The surface that the binder covers on this target, a cytochrome c domain-containing protein, is a patch of strands and loops. It is rich in glutamate and aspartate, with nonpolar side chains scattered among them.

The target sequence is: MLLPLAHEKTELIEVVRITDPMRHLSAEDLVGDDVAIWEPTQANQVLTLIKDLPGSELHRCFIPGWGIRAHSATDLLFQVAFCSRCHGARLRGPSVPAAQMGIHSFDPDSPPARELLERFRGSQSG

The binder is a nanobody (VHH), which starts as: QVQLQESGGGLVQAGGSLRLSCTASGRTSSILNVGWFRQAPGKDREFVAAILIAGGSTDNAGSVKGRFTISRDNAKNTVYLQMNSLKPEDTAVYYCAARALGSGSLRKDADYWGQGTQVTVSS

Modelled complex:
Amino acid sequence: MLLPLAHEKTELIEVVRITDPMRHLSAEDLVGDDVAIWEPTQANQVLTLIKDLPGSELHRCFIPGWGIRAHSATDLLFQVAFCSRCHGARLRGPSVPAAQMGIHSFDPDSPPARELLERFRGSQSG
Amino acid sequence: QVQLQESGGGLVQAGGSLRLSCTASGRTSSILNVGWFRQAPGKDREFVAAILIAGGSTDNAGSVKGRFTISRDNAKNTVYLQMNSLKPEDTAVYYCAARALGSGSLRKDADYWGQGTQVTVSS
Repeated sequence: MLLPLAHEKTELIEVVRITDPMRHLSAEDLVGDDVAIWEPTQANQVLTLIKDLPGSELHRCFIPGWGIRAHSATDLLFQVAFCSRCHGARLRGPSVPAAQMGIHSFDPDSPPARELLERFRGSQSG
Repeated sequence: QVQLQESGGGLVQAGGSLRLSCTASGRTSSILNVGWFRQAPGKDREFVAAILIAGGSTDNAGSVKGRFTISRDNAKNTVYLQMNSLKPEDTAVYYCAARALGSGSLRKDADYWGQGTQVTVSS
């Protein structure tokens, strides 16, 4: 999955468990619980996994369960909402070129997608 | 909600130093970053510096780079602005500000604001 160039400025990732997926249709923000913060080492590993996500065919749904917000020291750069069931990831944010915004396909059964989901689930562990 | 309280302002001679403190209370675990803005009489509020609470990465306005240092003590829920080599043009009310929501930019706006502390630099 192609990330915006601004992803190289990421200093922190917020991990969101999405609790109100219906808000994804009208709002730019992820609505849910902030369950973890990933600092630069983990953030860079996760960004590499996202870049390695192979494409797939989109299903006719988008009910995301997990999302990330990528930040520089001061600014939100971009956010991604993931729907494994729908094979879709929605890319938005103030540093995202208009041509890259929207829902991109990914294969949820691919190795990078499985590892990404394991990291999401592991972020809920207290 | 989050409450922010500034301290450490005052009168100082040009070339001198001052350290501002911003202590947060309330739902502080939701704070993503904390920063400082300043506003001189008759001017727009301008961004000074910010720090990410996790990881400690900082960003400073160009006008204060090399002179001001922002730091944190997470155990005390406190952020500091060390101001060195002060100039009369640094005279302003300094506001502590925080962003807790995952959207927006602290360079432009914040979710929570302190009441401000006056810094006056005499020549």

Every structure and outcome described here is a prediction from a structural model, plausible but not verified by experiment. Residues are numbered sequentially along each chain, not by an antibody scheme. Each step edits the binder's CDR loops and is compared with the reference, the best design so far. At first that is the starting design, which has no reliable placement on the target.

Introducing Thr58 to Tyr into CDR2 greatly raises the binder's predicted affinity. The nanobody now settles into a defined position, yet the new ring only grazes target Ala73, so its contacts do not explain a gain this large. The Tyr58 design becomes the reference.

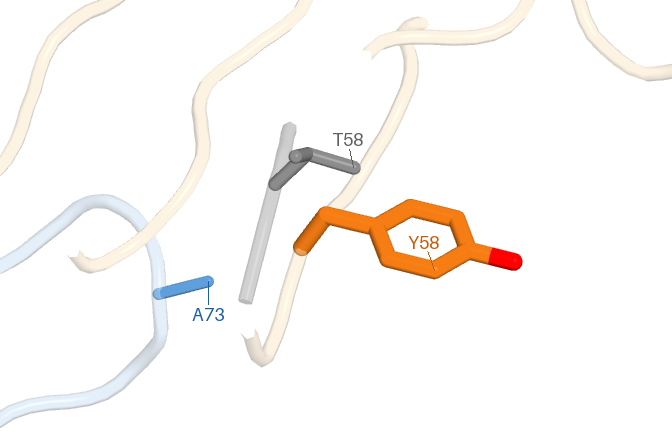
Thr58 to Tyr beside target Ala73, with the old side chain in gray, the new one in orange and the target in blue. Here and below, any dashes link polar atoms that lie close in one sampled model; a bond that most other predictions lack is treated as absent in the text.

The variant with Asn33 to Asp, Gly55 to Ser, Ser57 to Arg and Ser105 to Asp is expected to lose much of the reference's affinity. In the reference, binder Asn33 hydrogen bonds to the backbone of target Ala73, and binder Ser57 to target Glu11. The variant cannot be placed reliably. Two new carboxylates may suit an acidic surface poorly, but no single edit can be blamed.

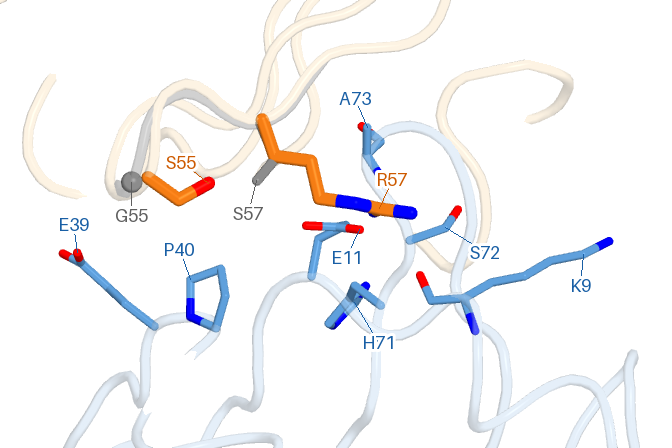
Ser57 to Arg and Gly55 to Ser, laid onto the reference pose near target Glu11, Glu39 and Pro40.

Ser57 to Leu, made alone, is likely a large setback. The binder's serine rests against target Glu11 and hydrogen bonds to it, whereas the leucine variant finds no convincing position. Leucine both removes the hydroxyl and adds branched bulk, and this step cannot tell us which matters more.

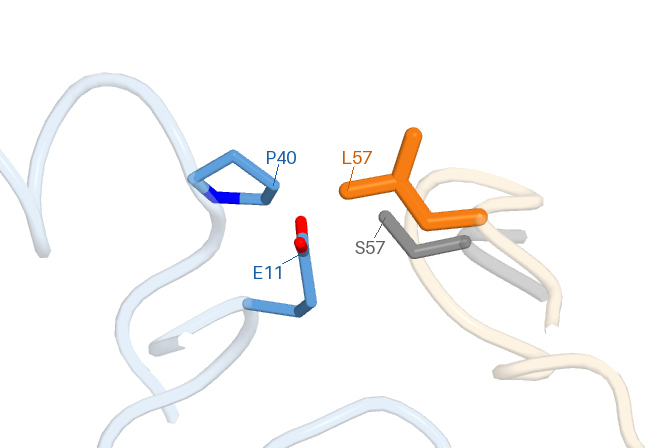
Ser57 to Leu, with target Glu11 and Pro40.

Looking at Asn33 to Ser, Tyr58 to Thr, Arg107 to Leu and Lys108 to Asn together, the predicted binding verdict is unfavorable. The shorter Ser33 loses the hydrogen bond to target Ala73. In CDR3, Leu107 gains a backbone-to-backbone hydrogen bond with target Thr74, and Leu106 trades target Pro94 for Asp75. Position 108 makes no lasting contact either way. Notice that the binder stays docked with Thr58, so tyrosine is not strictly required for a defined pose.

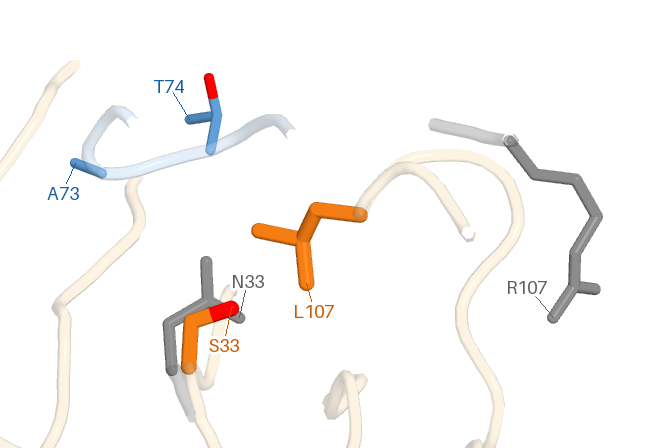
Asn33 to Ser and Arg107 to Leu, with target Ala73 and Thr74.

For the Leu52 to Tyr variant, modelled affinity falls far below that of the reference. Leu52, in CDR2, nestles against target Glu11, Leu12 and Ala73, bridging a strand and a loop. With tyrosine, no dependable complex emerges. The longer, rigid ring probably does not fit a space that suits leucine.

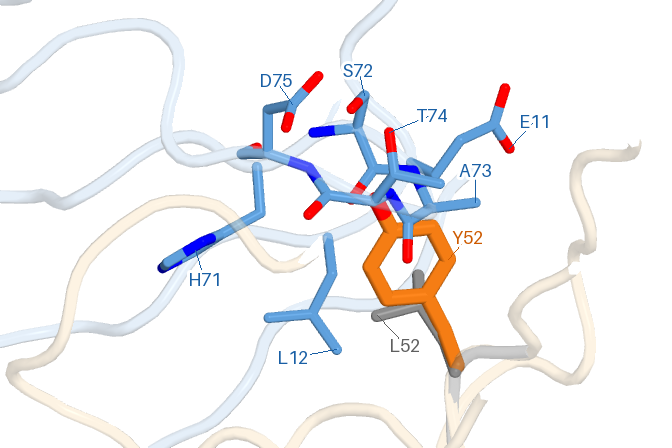
Leu52 to Tyr, laid onto the reference pose among target Glu11, Leu12 and His71 through Asp75.

Introducing Leu32 to Asn, Asn33 to Met, Ser57 to Asn and Gly104 to Glu sharply lowers predicted affinity. In the reference, Leu32 of CDR1 lies against target Leu12 and His71, while its neighbor Asn33 supplies a hydrogen bond. The edits reverse this pattern of nonpolar then polar. That may be why the binder's placement becomes uncertain, though the other two edits could contribute.

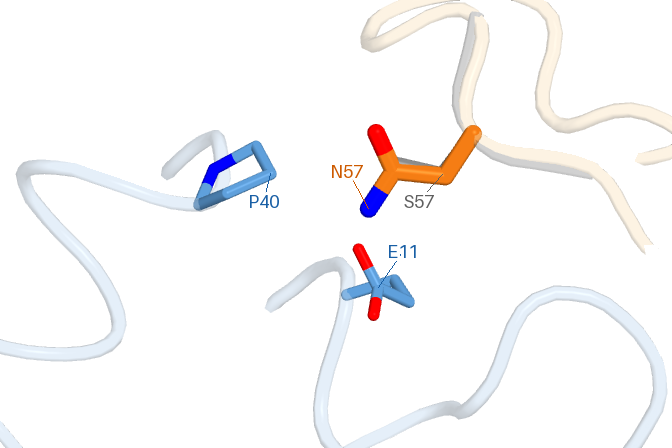
Ser57 to Asn, laid onto the reference pose beside target Glu11 and Pro40.

The variant carrying Ser57 to Arg, Ser103 to Gly, Gly104 to Pro and Leu106 to Val is predicted to lose a great deal of affinity. It has no settled position on the target. Arginine might seem a natural partner for target Glu11, but a complementary charge helps only if the side chain fits. Proline also restricts the CDR3 backbone, and valine shortens the residue that leaned on target Pro94. Any of these could be responsible.

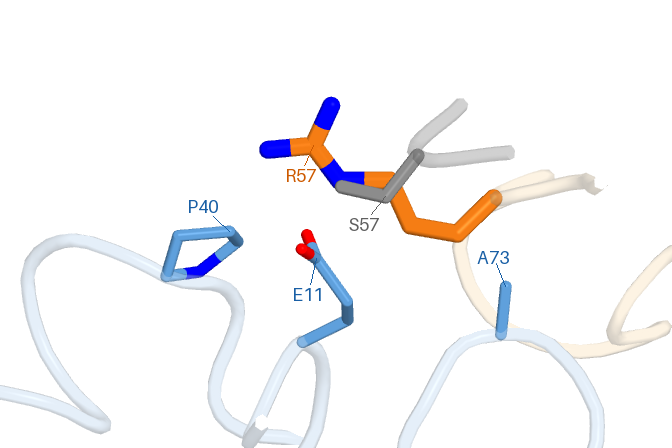
Ser57 to Arg, with target Glu11, Pro40 and Ala73.

Combining Leu32 to Met, Tyr58 to Thr, Ser103 to Asn and Ser105 to Ala is likely a major setback. The two binder serines only brush target Arg69 and Leu76, respectively, yet the variant no longer docks convincingly. Giving up Tyr58 and altering the fit of Leu32 against target Leu12 and His71 are plausible causes, which this step does not separate.

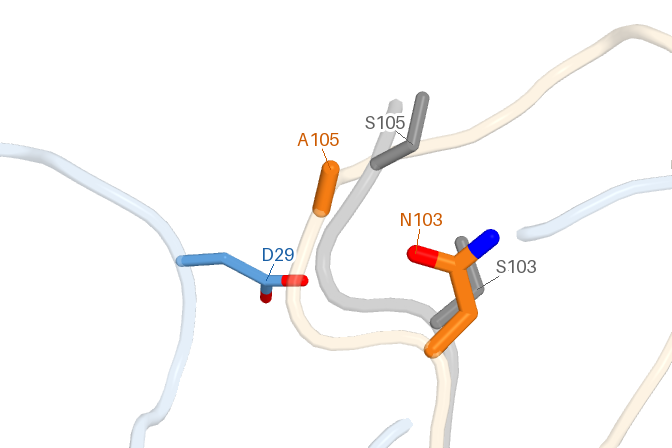
Ser103 to Asn and Ser105 to Ala, with target Asp29.

For Leu52 to His, Leu101 to Pro, Ser103 to Tyr and Gly104 to Ala, the computed binding verdict is strongly unfavorable. Two of the binder's packing leucines go at once: Leu52, and Leu101, which lies on target Glu14 and Ile37. The complex loses its definition, perhaps because a polar ring and a proline are poor substitutes for those nonpolar side chains.

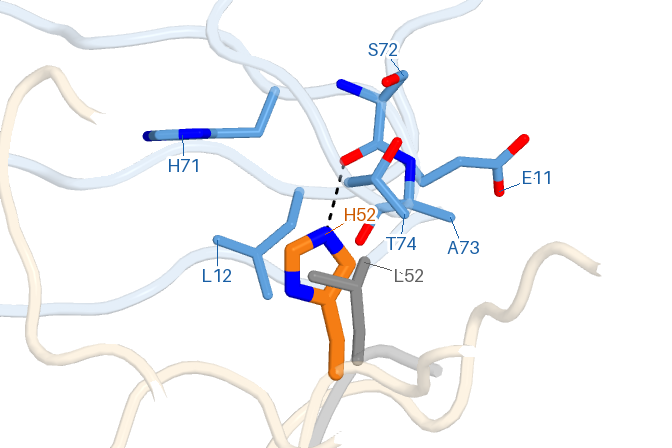
Leu52 to His among target Glu11, Leu12 and His71 through Thr74.

For the Ala50 to Asp variant, predicted affinity falls steeply. Ala50 of CDR2 sits just within reach of target Ala73 and Thr74, and with aspartate there the binder has no trustworthy placement. A carboxylate entering such a spot probably has to shed water with no positive partner to compensate, and it may also crowd the loop.

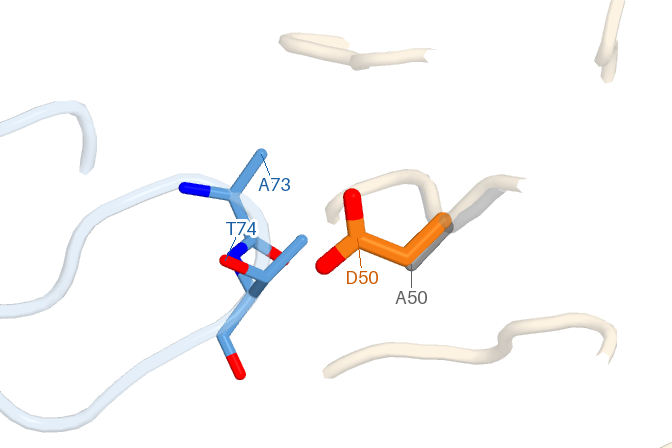
Ala50 to Asp, laid onto the reference pose next to target Ala73 and Thr74.

Introducing Ser103 to Tyr alone keeps predicted affinity about where it is. The serine merely skims target Arg69, while the tyrosine lies against target Leu76 and Pro94. Binder Gly104, Ser105 and Leu106 gain hydrogen bonds to target Leu76, Asp75 and Thr74, respectively, but Leu106 loses its hold on Pro94. A busier interface is not necessarily a better one, and the reference stays as it is.

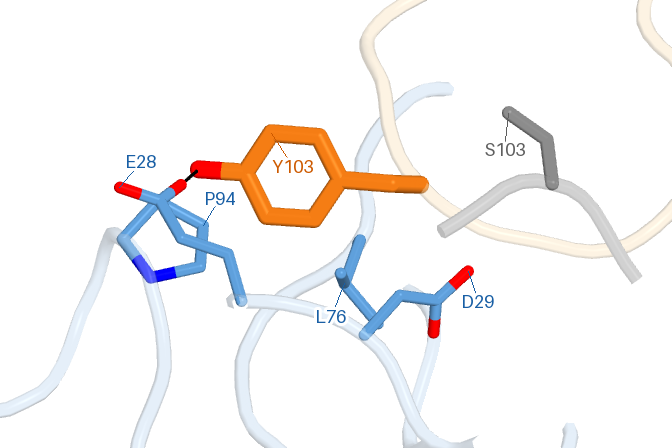
Ser103 to Tyr near target Asp29, Leu76 and Pro94, with the old binder laid onto the new pose.

The variant with Ile53 to Trp, Ala54 to Gly, Tyr58 to Thr and Ala100 to Leu is expected to lose affinity heavily. Binder Ile53 and Ala100 have no stable contact with the target, and Ala54 lightly touches target Leu12, Ile37 and Glu39. These contacts say little about why the docking becomes unreliable. The larger side chains may reshape the binder's loops, and Tyr58 is lost as well.

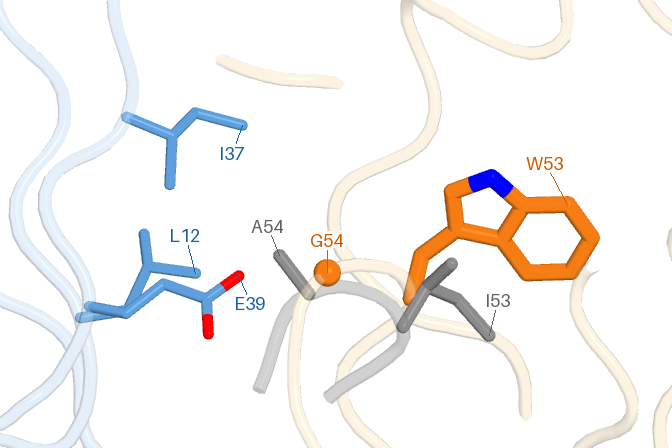
Ala54 to Gly and Ile53 to Trp, with target Leu12, Ile37 and Glu39.

Asp59 to Ser is likely a setback. Either side chain at this CDR2 position only grazes target Ala73 and Thr74, so the contacts do not account for the loss. Removing a negative charge evidently need not help, even against an acidic target.

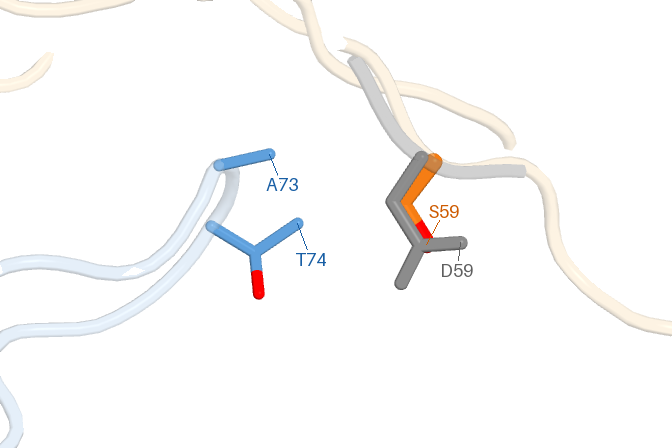
Asp59 to Ser, with target Ala73 and Thr74.

Looking at Arg107 to Ile, the predicted binding verdict is strongly favorable. Arginine has no lasting contact, whereas isoleucine presses against target Thr74 and hydrogen bonds through its backbone to target Asp75. Binder Asn33 gains a bond to the backbone of target Thr74, and binder Leu106 now meets Asp75. A nonpolar residue here seems to help CDR3 lie along the target loop. Leu107 also reaches that loop in its earlier variant, where the accompanying edits may mask a benefit. Ile107 joins Tyr58 in the reference.

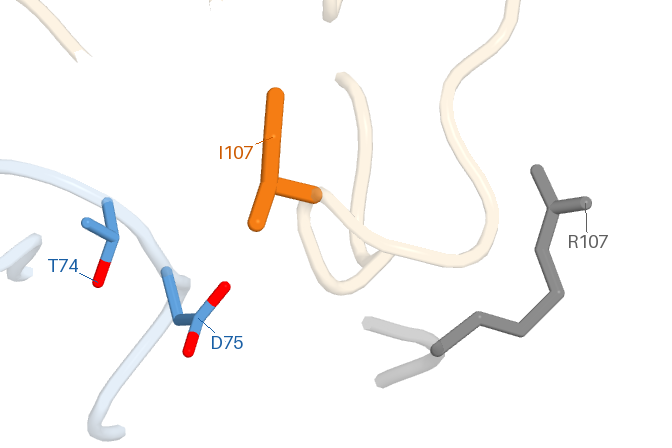
Arg107 to Ile beside target Thr74 and Asp75, with the old binder laid onto the new pose.

For the variant with Gly55 to Phe, Ser57 to Ala, Ser103 to Tyr and Asp111 to Asn, modelled affinity rises. Where glycine hardly reaches target Glu39, Phe55 spreads over target Leu12, Ile37, Trp38 and Glu39. Ala57 loses the hydrogen bond to target Glu11 but still rests against it, which suggests that small size matters more here than the hydroxyl.

Tyr103 makes only glancing contacts and Asn111 no steady ones, while the backbone of binder Gly102 gains hydrogen bonds to target Asp34 and Arg69. The phenyl ring is a tempting explanation, but its effect is not isolated. All four edits pass into the reference.

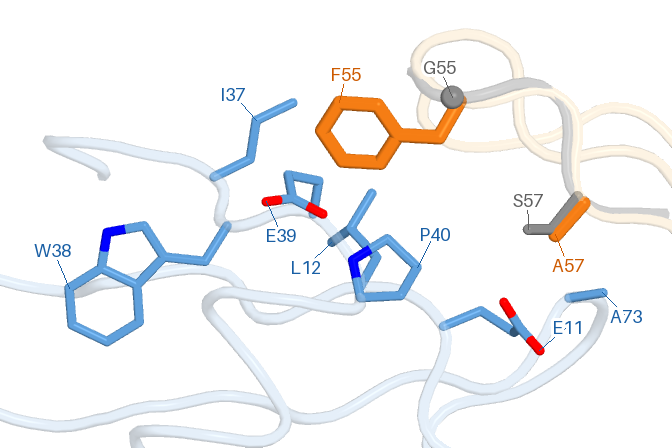
Gly55 to Phe and Ser57 to Ala, with target Glu11, Leu12, Ile37, Trp38 and Glu39.

Introducing Ala50 to Pro, Ile51 to Leu, Arg99 to Gly and Ser105 to Ile greatly lowers predicted affinity. In the reference, Arg99 of CDR3 hydrogen bonds to target His71 and the Thr74 backbone, and lies against Asp75. Binder Ala50 sits on target Thr74, and Ser105 pairs its backbone with that of target Leu76. The variant has no credible pose. Removing the arginine side chain could explain this, as could a proline distorting CDR2.

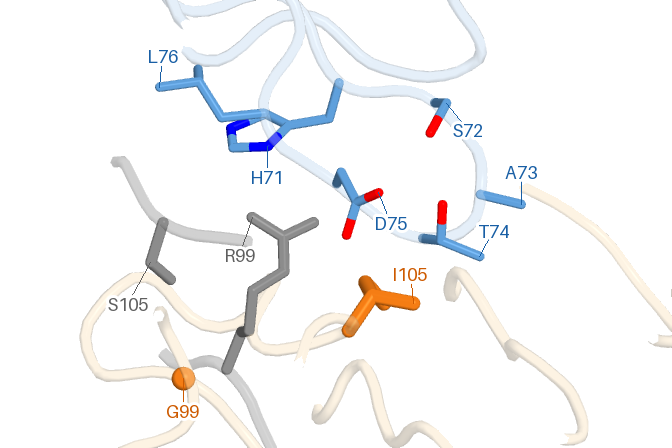
Arg99 to Gly and Ser105 to Ile, laid onto the reference pose along target His71 through Leu76.

The Asn33 to Ser variant is predicted to lose affinity. The binder's asparagine hydrogen bonds to the backbone of target Ala73 and Thr74, while serine keeps no steady contact. Because this edit comes alone, the lesson is fairly direct: being polar seems insufficient here without the reach of the amide.

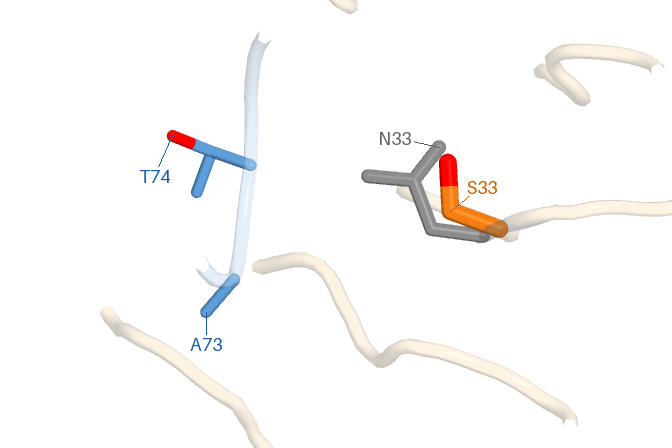
Asn33 to Ser, with target Ala73 and Thr74.

The combination of Leu32 to Arg, Phe55 to Leu, Arg99 to Lys and Tyr103 to Asn is likely a severe setback. The binder shifts on the target. Its Arg32 forms salt bridges with target Glu14 and Asp34 but comes close to the like charge of target Arg69. Lys99 pairs with target Asp75 but lacks the arginine's hydrogen bonds, and Leu55 no longer covers target Ile37 and Trp38. Binder Leu52 and Leu101 also lose their packing against target Glu11 and Glu14. The new salt bridges apparently do not repay these losses, and none of the edits is kept.

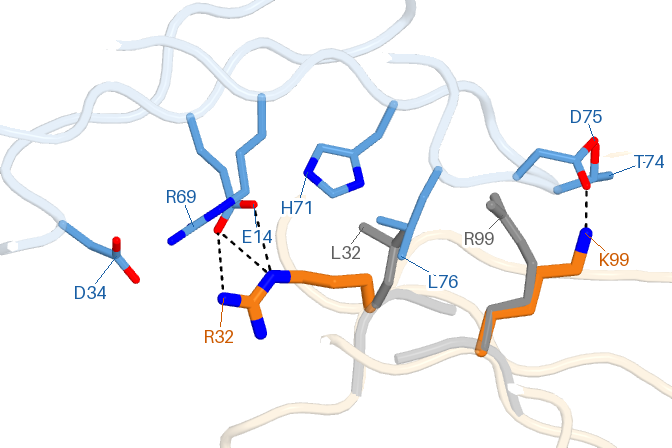
Leu32 to Arg and Arg99 to Lys near target Glu14, Asp34, Arg69, His71 and Asp75, with the old binder laid onto the new pose.

The best design overall carries Gly55 to Phe, Ser57 to Ala, Thr58 to Tyr, Ser103 to Tyr, Arg107 to Ile and Asp111 to Asn. It is predicted to bind far better than the start, with a confidently modelled interface.

Its sequence is: QVQLQESGGGLVQAGGSLRLSCTASGRTSSILNVGWFRQAPGKDREFVAAILIAFGAYDNAGSVKGRFTISRDNAKNTVYLQMNSLKPEDTAVYYCAARALGYGSLIKDANYWGQGTQVTVSS

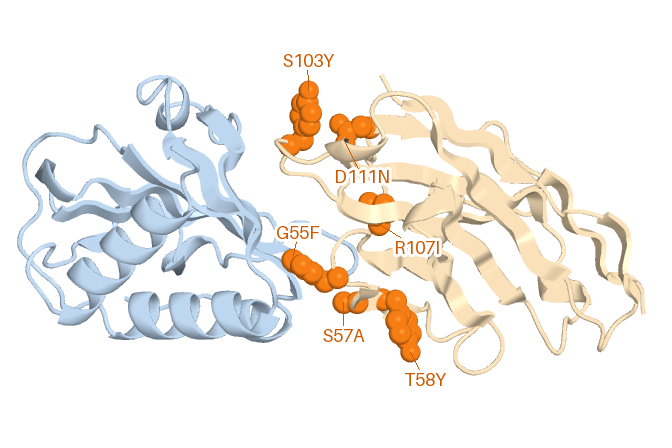
The whole final complex, with the target in pale blue, the binder in pale orange and the side chains that differ from the start as orange spheres.

The predictions favor a binder that grips the target's His71 to Leu76 stretch with hydrogen bonds, many involving backbone atoms. On the binder, that means an amide at 33, arginine at 99, and a CDR3 that runs close enough for the backbones of Ser105 and Ile107 to join in. Framework Phe47, small Ala50 and nonpolar Ile107 gather around target Thr74, while Leu106 covers target Asp75 and Pro94.

Over the neighboring strands, they favor nonpolar packing. Binder Leu32, Leu52 and Phe55 converge on target Leu12, Leu101 rests on target Glu14, and the Gly102 backbone bonds to target Glu14, Asp34 and Arg69. Binder position 57 is best kept small, and Tyr58 and Asp59 are worth retaining although their contacts do not show why.

The edits to avoid are those that put bulk at 57, a large ring at 52, a negative charge at 50 or a shorter side chain at 33. Acidic as this surface is, the predictions favor close fit and well-placed hydrogen bonds over added positive charge.